The target is a lipocalin-like domain-containing protein from Prevotellaceae: MKRLLYIIIGVTLLLASCGTEDSDNGNLDGFWQMTSSPGITWAFQGRILELRDVKKVHQDIVMSFTREGDKLMLSDPYRVDRDSDDVALQNADLLIPYGISDTTTEFYISELTSSRMVLDNSASHLEFRKY

The starting design is a minibinder of 94 residues: MKKYNVVISLKYKDGEEVPGQFFDKNGKKYIKAGEFDSAYIPLYDENGKKVKAIELPYEKFEKIVEEYKKEVKGKDLSSDELSQKFAELVVKSQ

This is the structural model for those sequences.
Amino acid sequence: MKRLLYIIIGVTLLLASCGTEDSDNGNLDGFWQMTSSPGITWAFQGRILELRDVKKVHQDIVMSFTREGDKLMLSDPYRVDRDSDDVALQNADLLIPYGISDTTTEFYISELTSSRMVLDNSASHLEFRKY
Amino acid sequence: MKKYNVVISLKYKDGEEVPGQFFDKNGKKYIKAGEFDSAYIPLYDENGKKVKAIELPYEKFEKIVEEYKKEVKGKDLSSDELSQKFAELVVKSQ
């Protein structure tokens, strides 16, 4: 009886603790400063990635993102236009300054802490510090 | 209820804009201190398309943030749920 009760309690506690411990995004959420180009920021919130240039040299971009474990998938880039609808981008020309080489791009999350993020793929190695 | 993703931009009184942010699951606010004029809050659909944009005086934005804090305090919400809750409060305030 006590052994079976402990097993039932243990399984119950595991099921309760095996739920999602963090949001889907985890430490991704927030503002990230690119270390190689400190004027460049990436901001993750919900399903939207915002790309901004503090120096106002490059246009503001928004993209969709999804995260699955250590995979970060970016898609659907738009150039931000406050006066009308945002403009869907047909190529990655405006994304290059932000470290993104294609309109649909996958990164591997090589490091993600509360203060540091490293993204890698075959084309790029990007390092960020949390703002 | 229609699902939205939201991003927040805050404009200082001198016209400079910075990214805004929700509170994370710990309730932290990320915005640097300063005198803000307004908030710009574009709402995106599930495909990343902007479906509307709301601009608020900073005082009204702060009121929505305080209501948001009360609604999410102590809850274990995902990033999607947090974003959706804030978007709902912004839309409701209209």

The site spans several target strands and their adjoining loops. It offers nonpolar surface at Phe31, Ile48 and Val62, positive charges at Arg47, Arg52 and Arg82, and an acidic loop carrying Asp24 and Asp29. The binder meets it with three strands, nearby loops and its second helix. All structures and effects on binding described here are computed, not measured. Each mutant is built from the best design so far, called the reference, and compared with it.

The first swap is S79N, in the binder's second helix, where Ser79 hydrogen-bonds to target Ser23, Asn25 and Asp29. The predicted outcome for engagement of the target is essentially no change. Asparagine only brushes target Ser23 and Asp24, and the binder shifts, giving up some other contacts while bringing its Lys49 against target Tyr78. The new pose may compensate for the lost hydrogen bonds. The starting design remains the reference.

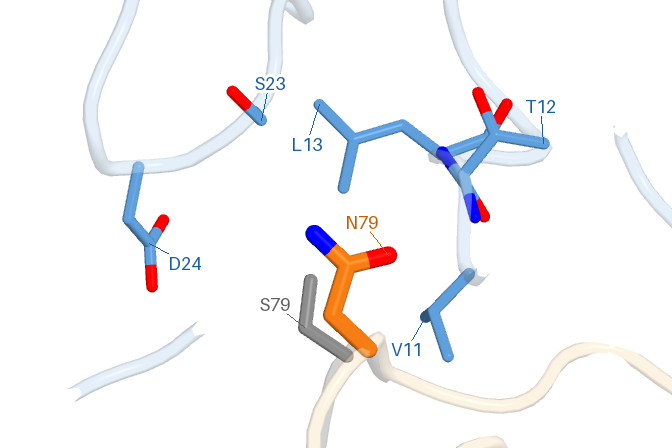
S79N near target Ser23 and Asp24, with the old binder laid onto the new pose, the old side chain gray, the new one orange and target residues blue. In every panel, a dashed line is a polar contact in that particular model; a bond that most other predictions lack is treated as absent in the text.

The swap D80V alters the next residue of that helix. Binder Asp80 forms a salt bridge with target Arg47 but also lies near the like charge of target Asp24. The computed effect on binding is favorable. In a shifted pose, valine rests against target Gly46 and Arg47. Relief from repulsion, together with this packing, probably outweighs the lost salt bridge. D80V is carried forward.

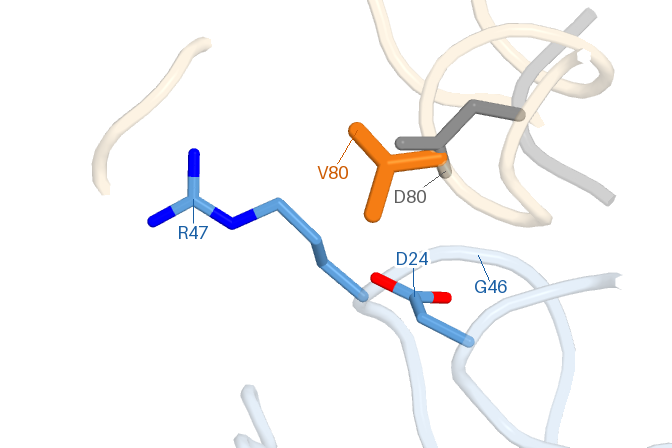
D80V with target Asp24, Gly46 and Arg47.

Mutant I8L/Y40F changes two binder strands. Ile8, in the first, grazes target Gln45, while Tyr40, in the third, lies against target Arg82. For the modelled association with the target, the pair is unfavorable. Leucine makes no lasting contact, and phenylalanine still meets Arg82, but the pose moves and binder Ser79 loses a backbone hydrogen bond to target Asp24. Either the missing hydroxyl or the altered branching at position 8 could be responsible.

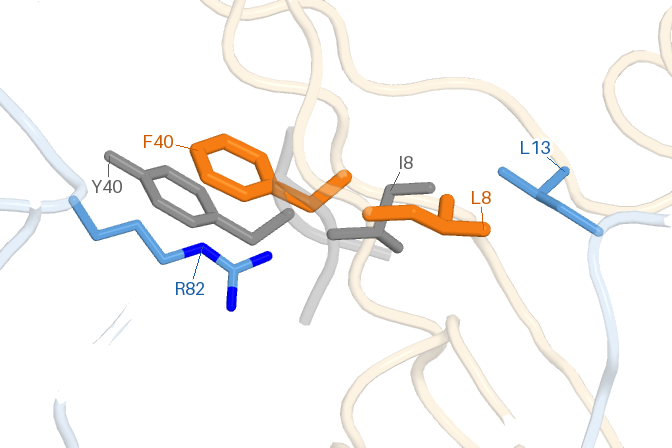
I8L/Y40F with target Leu13 and Arg82.

The single swap Y40L replaces the binder ring that lies against target Arg82 with an aliphatic side chain. In this mutant, predicted target binding is diminished. Leucine finds no stable partner, the binder shifts, and its Lys50 loses a hydrogen bond to the backbone of target Ser84. A flat aromatic ring suits an arginine's guanidinium group, and the shorter leucine probably cannot supply an equivalent surface.

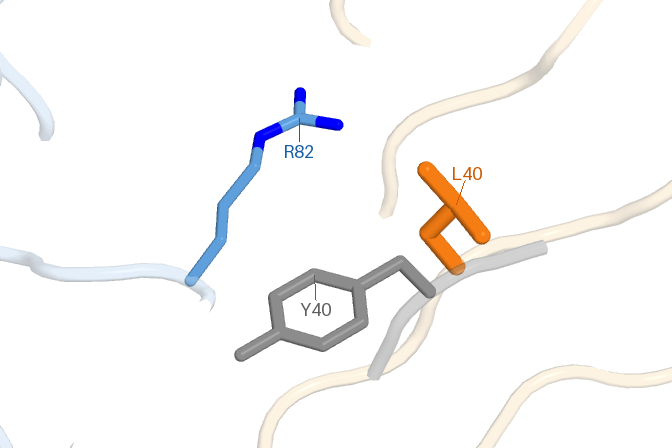
Y40L with target Arg82.

Mutant S79E returns to binder Ser79, which in the reference touches target Asn25 and hydrogen-bonds to Asp29 and, through its backbone, Asp24. Binding after S79E is predicted to be far worse than that of the reference. Glutamate sits against target Asp29, and in the shifted pose binder Val80 leaves target Arg47. Since neutral asparagine is tolerated here, charge repulsion is a likelier cause than the loss of serine itself.

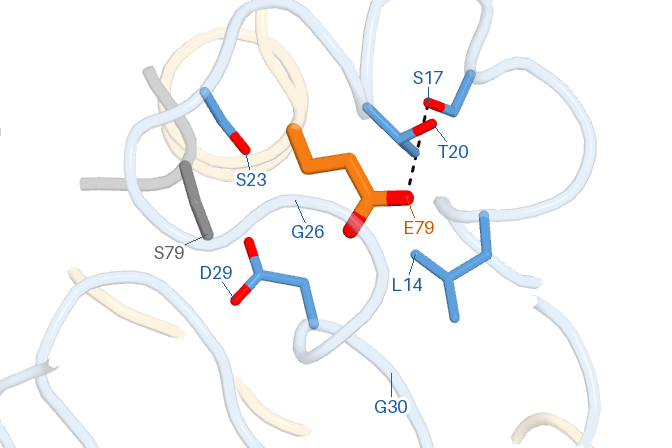
S79E with target Ser23, Gly26, Asp29 and Gly30.

The swap Q21M falls in a binder loop, where Gln21 touches target Gly30 and hydrogen-bonds to its backbone. Following Q21M, the target is expected to be bound better than by the reference. Methionine makes only glancing contact with target Gln45, and the pose shifts. The contacts do not explain the gain. Q21M joins D80V in the reference.

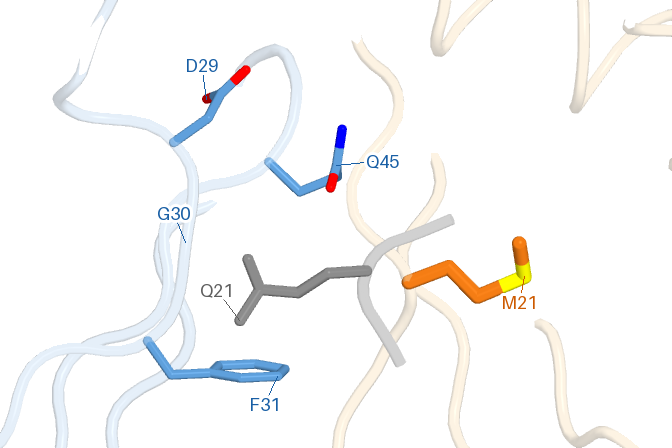
Q21M with target Asp29, Gly30, Phe31 and Gln45.

Mutant V6N/Y40D replaces binder Val6, a first-strand residue that just reaches target Gln45, and Tyr40, the partner of target Arg82. The predicted outcome for target engagement is a large loss. Asparagine hydrogen-bonds to the target backbone at Gln45 and Ile48, but aspartate holds no contact, and binder Lys50 loses its bond to target Ser84. Removal of the ring is a plausible cause, although this pair alone cannot separate the swaps.

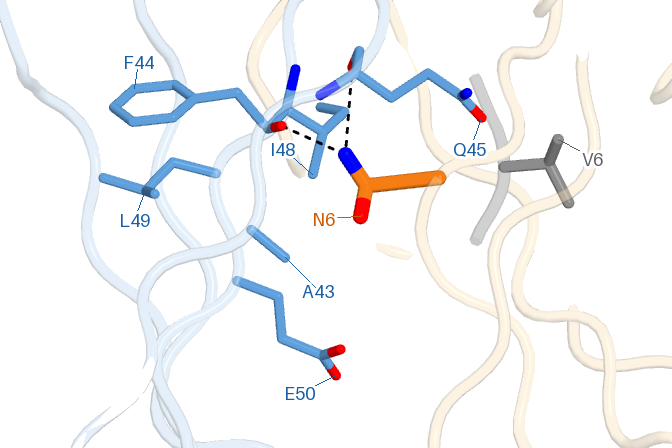
V6N near target Gln45 and Ile48, with the old binder laid onto the new pose.

The swap Y68F removes a hydroxyl from Tyr68, which lies in the binder's first helix and has no regular contact with the target. Its computed effect on binding is about nil. Phenylalanine also stays clear of the target, so the hydroxyl appears to matter little to the interface. The reference keeps tyrosine.

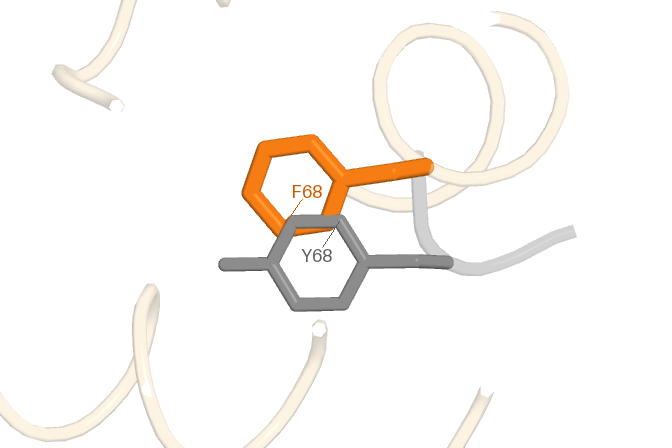
Y68F, with no target residue close enough to be drawn.

In Y40Q/K49H, the residues replaced are binder Tyr40, against target Arg82, and binder Lys49, a loop residue resting on target Tyr78. For the modelled association, the combination is strongly unfavorable. Glutamine makes no sustained contact, and histidine scarcely reaches Tyr78. The binder moves, losing the salt bridge from its Glu17 to target Arg82 and the bond from its Lys50 to target Ser84. Both swaps remove packing, so both may contribute.

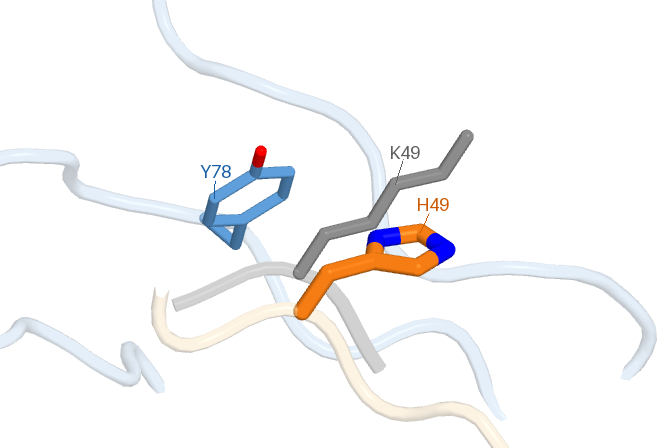
K49H with target Tyr78.

Mutant E17F/V80E changes Glu17, in the binder's second strand, which pairs with target Arg82, and binder Val80, which lies against target Gly46 and Arg47. Predicted target binding is greatly diminished. Phenylalanine touches Arg82 but cannot form a salt bridge. Glutamate keeps valine's partners without forming a bridge to Arg47, and binder Ser79 trades a hydrogen bond to target Asp24 for others. The lost charge pair and the return of an acid near the acidic loop are both possible causes.

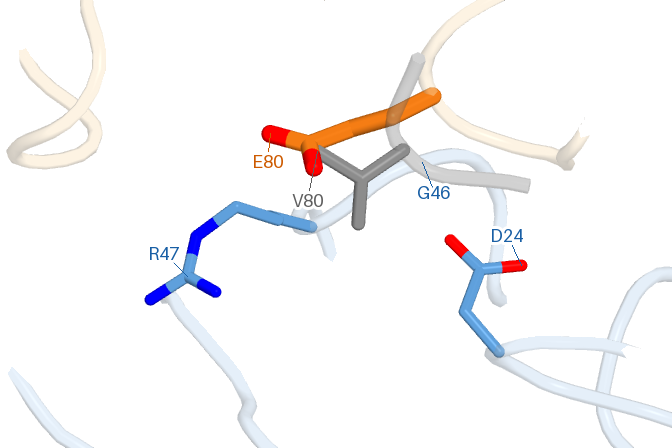
V80E with target Asp24, Gly46 and Arg47.

Mutant Y44W/G48N enlarges two binder residues. Tyr44, in the third strand, covers target Ile48 and Val62, and the loop residue Gly48 skims target Ser64 and Tyr78. Binding after these swaps is computed to be far worse than that of the reference. Tryptophan keeps both partners, and asparagine adds hydrogen bonds to target Ser64 and the Arg47 backbone. Elsewhere, however, binder Lys50 and Ser79 lose their bonds to target Ser84 and Asp24, respectively. Accommodating the extra bulk, or losing glycine's flexibility, may cost more than the local contacts repay.

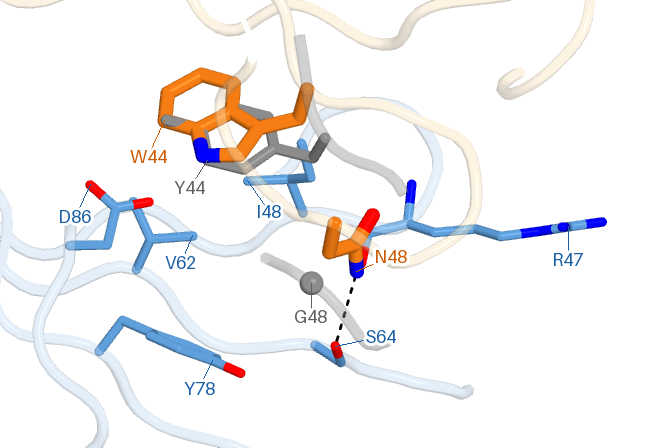
Y44W/G48N with target Arg47, Ile48, Val62, Ser64 and Tyr78.

The swap V80Y puts a large ring where binder Val80 meets target Gly46 and Arg47. Following V80Y, the target is expected to be bound far less well than by the reference. Tyrosine lies against target Asp22 and Arg47, the pose shifts, and neighbouring binder Ser79 loses its hydrogen bonds to target Asp24. Together with the earlier swaps, this suggests that position 80 suits a side chain that is both compact and uncharged.

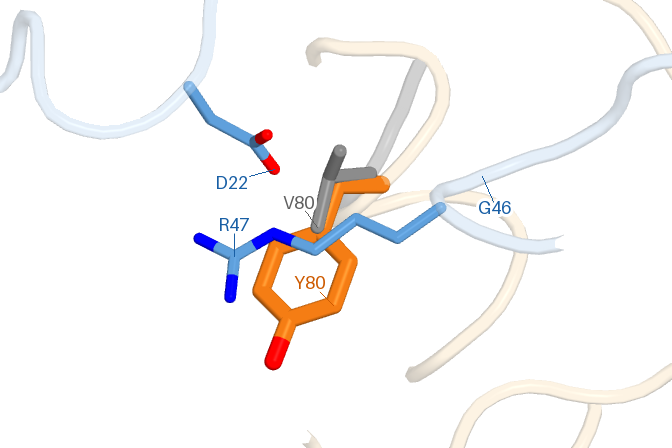
V80Y with target Asp22, Gly46 and Arg47.

Mutant Y40D, now without a companion swap, offers target Arg82 an opposite charge in place of the binder's tyrosine ring. The predicted outcome for engagement of the target is a large loss. Aspartate forms no lasting contact. Binder Glu17 also loses its bridge to Arg82, and binder Lys50 its bonds to the target backbone at Asp81 and Ser84. Tyr40 therefore seems to support contacts all along this target loop, and Y40D would suffice to explain the result for V6N/Y40D.

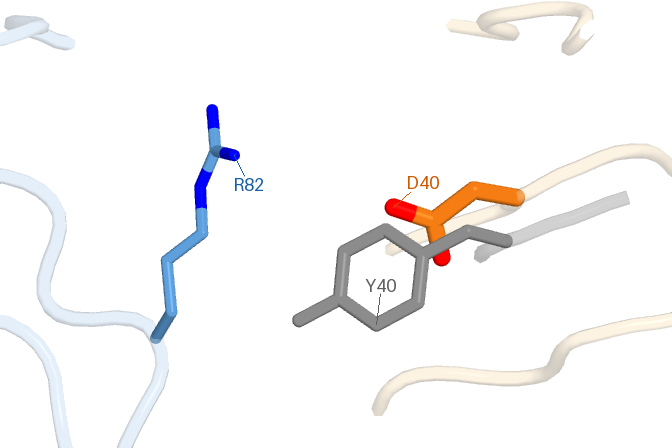
Y40D with target Arg82.

Mutant S9D/L10I changes neighbours in the binder's first strand. Ser9 hydrogen-bonds to target Arg52, while Leu10 has no consistent target contact. The computed effect on binding is favorable. Aspartate forms a salt bridge with Arg52 despite the nearby negative charge of target Glu50, isoleucine stays off the target, and binder Pro19 gains contact with target Ala43. The bridge is a plausible source of the gain, but neither swap is tested alone. Both enter the reference.

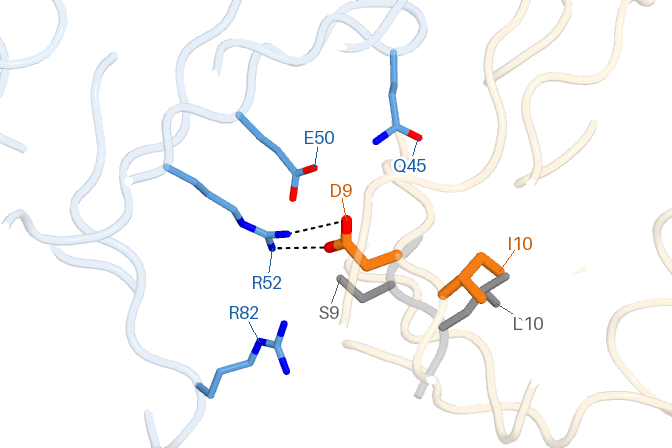
S9D/L10I with target Gln45, Glu50, Arg52 and Arg82.

The swap S79E recurs in this new reference, where binder Ser79 hydrogen-bonds to target Asp24 and the backbone of Asn25. For the modelled association, it is strongly unfavorable. Glutamate lies close to both target Asp24 and Asp29, binder Val80 again leaves target Arg47, and binder Glu17 loses a bridge to target Arg52. The same result in two backgrounds strengthens the inference that this loop repels an acid.

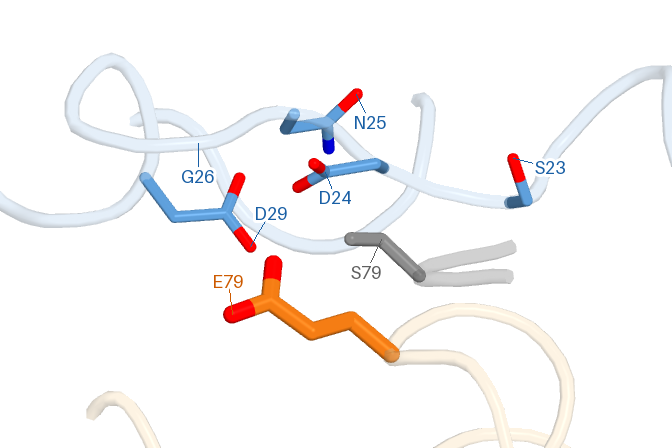
S79E with target Ser23, Asp24, Asn25, Gly26 and Asp29.

Mutant F22Y/S79L replaces binder Phe22, a loop residue nestled among target Asp29, Gly30, Phe31, Phe44 and Gln45, along with the serine bonded to target Asp24 and Asn25. Predicted target binding is greatly diminished. No reliable pose emerges, so new contacts cannot be assigned. An added hydroxyl may fit poorly in the ring's close surroundings, and leucine cannot make serine's side-chain hydrogen bonds, but either explanation is conjecture.

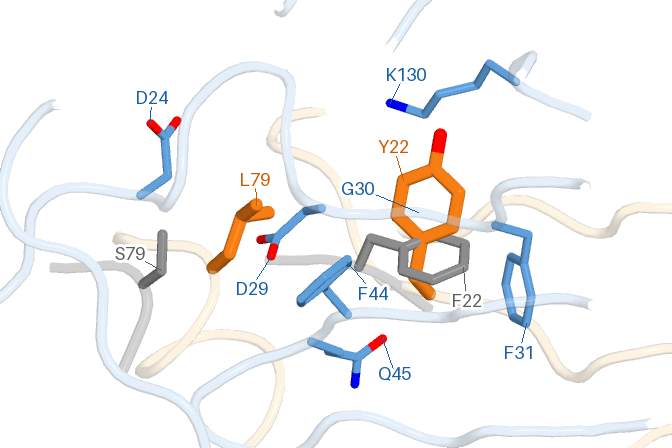
F22Y/S79L with target Asp24, Asp29, Gly30, Phe31, Phe44 and Gln45.

Mutant D9L/Y40D changes binder Asp9, bridged to target Arg52, and binder Tyr40, set against target Arg82. Binding after these swaps is predicted to be far worse than that of the reference. The binder's placement is again too uncertain to read contacts from. Y40D is already very damaging alone in an earlier reference, so the result says little about D9L, and neither swap is kept.

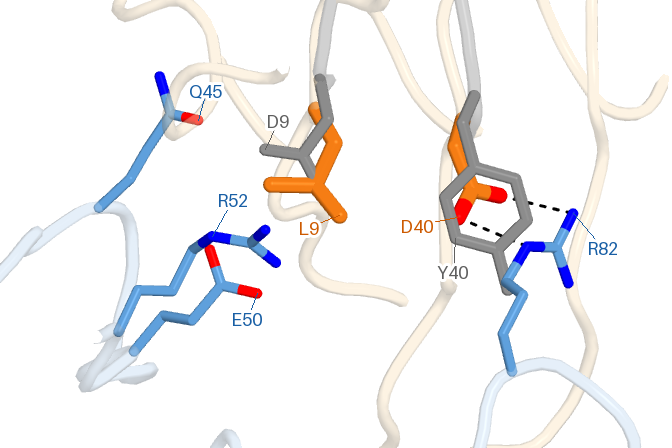
D9L/Y40D with target Gln45, Glu50, Arg52 and Arg82.

The best design overall is S9D/L10I/Q21M/D80V, which has a confidently modelled interface and is predicted to bind far better than the starting design: MKKYNVVIDIKYKDGEEVPGMFFDKNGKKYIKAGEFDSAYIPLYDENGKKVKAIELPYEKFEKIVEEYKKEVKGKDLSSVELSQKFAELVVKSQ

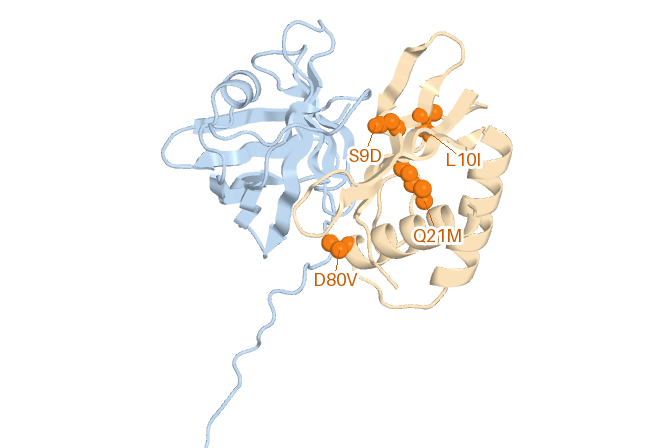
The whole final complex, with the target pale blue, the binder pale orange and the side chains that differ from the start as orange spheres.

The predictions favor a binder that meets each of three target arginines differently. Target Arg82 takes an aromatic ring from binder position 40, with tyrosine the best of those tried, and a salt bridge from binder Glu17. Target Arg52 takes acids, binder Glu17 and Asp9, the latter favored in company with Ile10. Target Arg47 is best met by a compact, uncharged valine at binder position 80, probably because the acidic loop lies so near. Facing that loop, binder position 79 suits a small, neutral polar residue such as serine or asparagine.

The rest of the modelled interface rests on binder Pro19 and Phe22 around target Phe31, binder Val7 and Tyr44 on target Ile48, binder Lys49 on target Tyr78, and binder Lys50, which bridges to target Asp86 and bonds to the nearby backbone. These roles come mainly from the structures, since no single swap tests them. Methionine is favored over glutamine at binder position 21, for reasons that remain unclear. The predictions disfavor acids at binder positions 79 and 80, a bulky ring at 80, and loss of the ring at 40, even for a charge that looks complementary.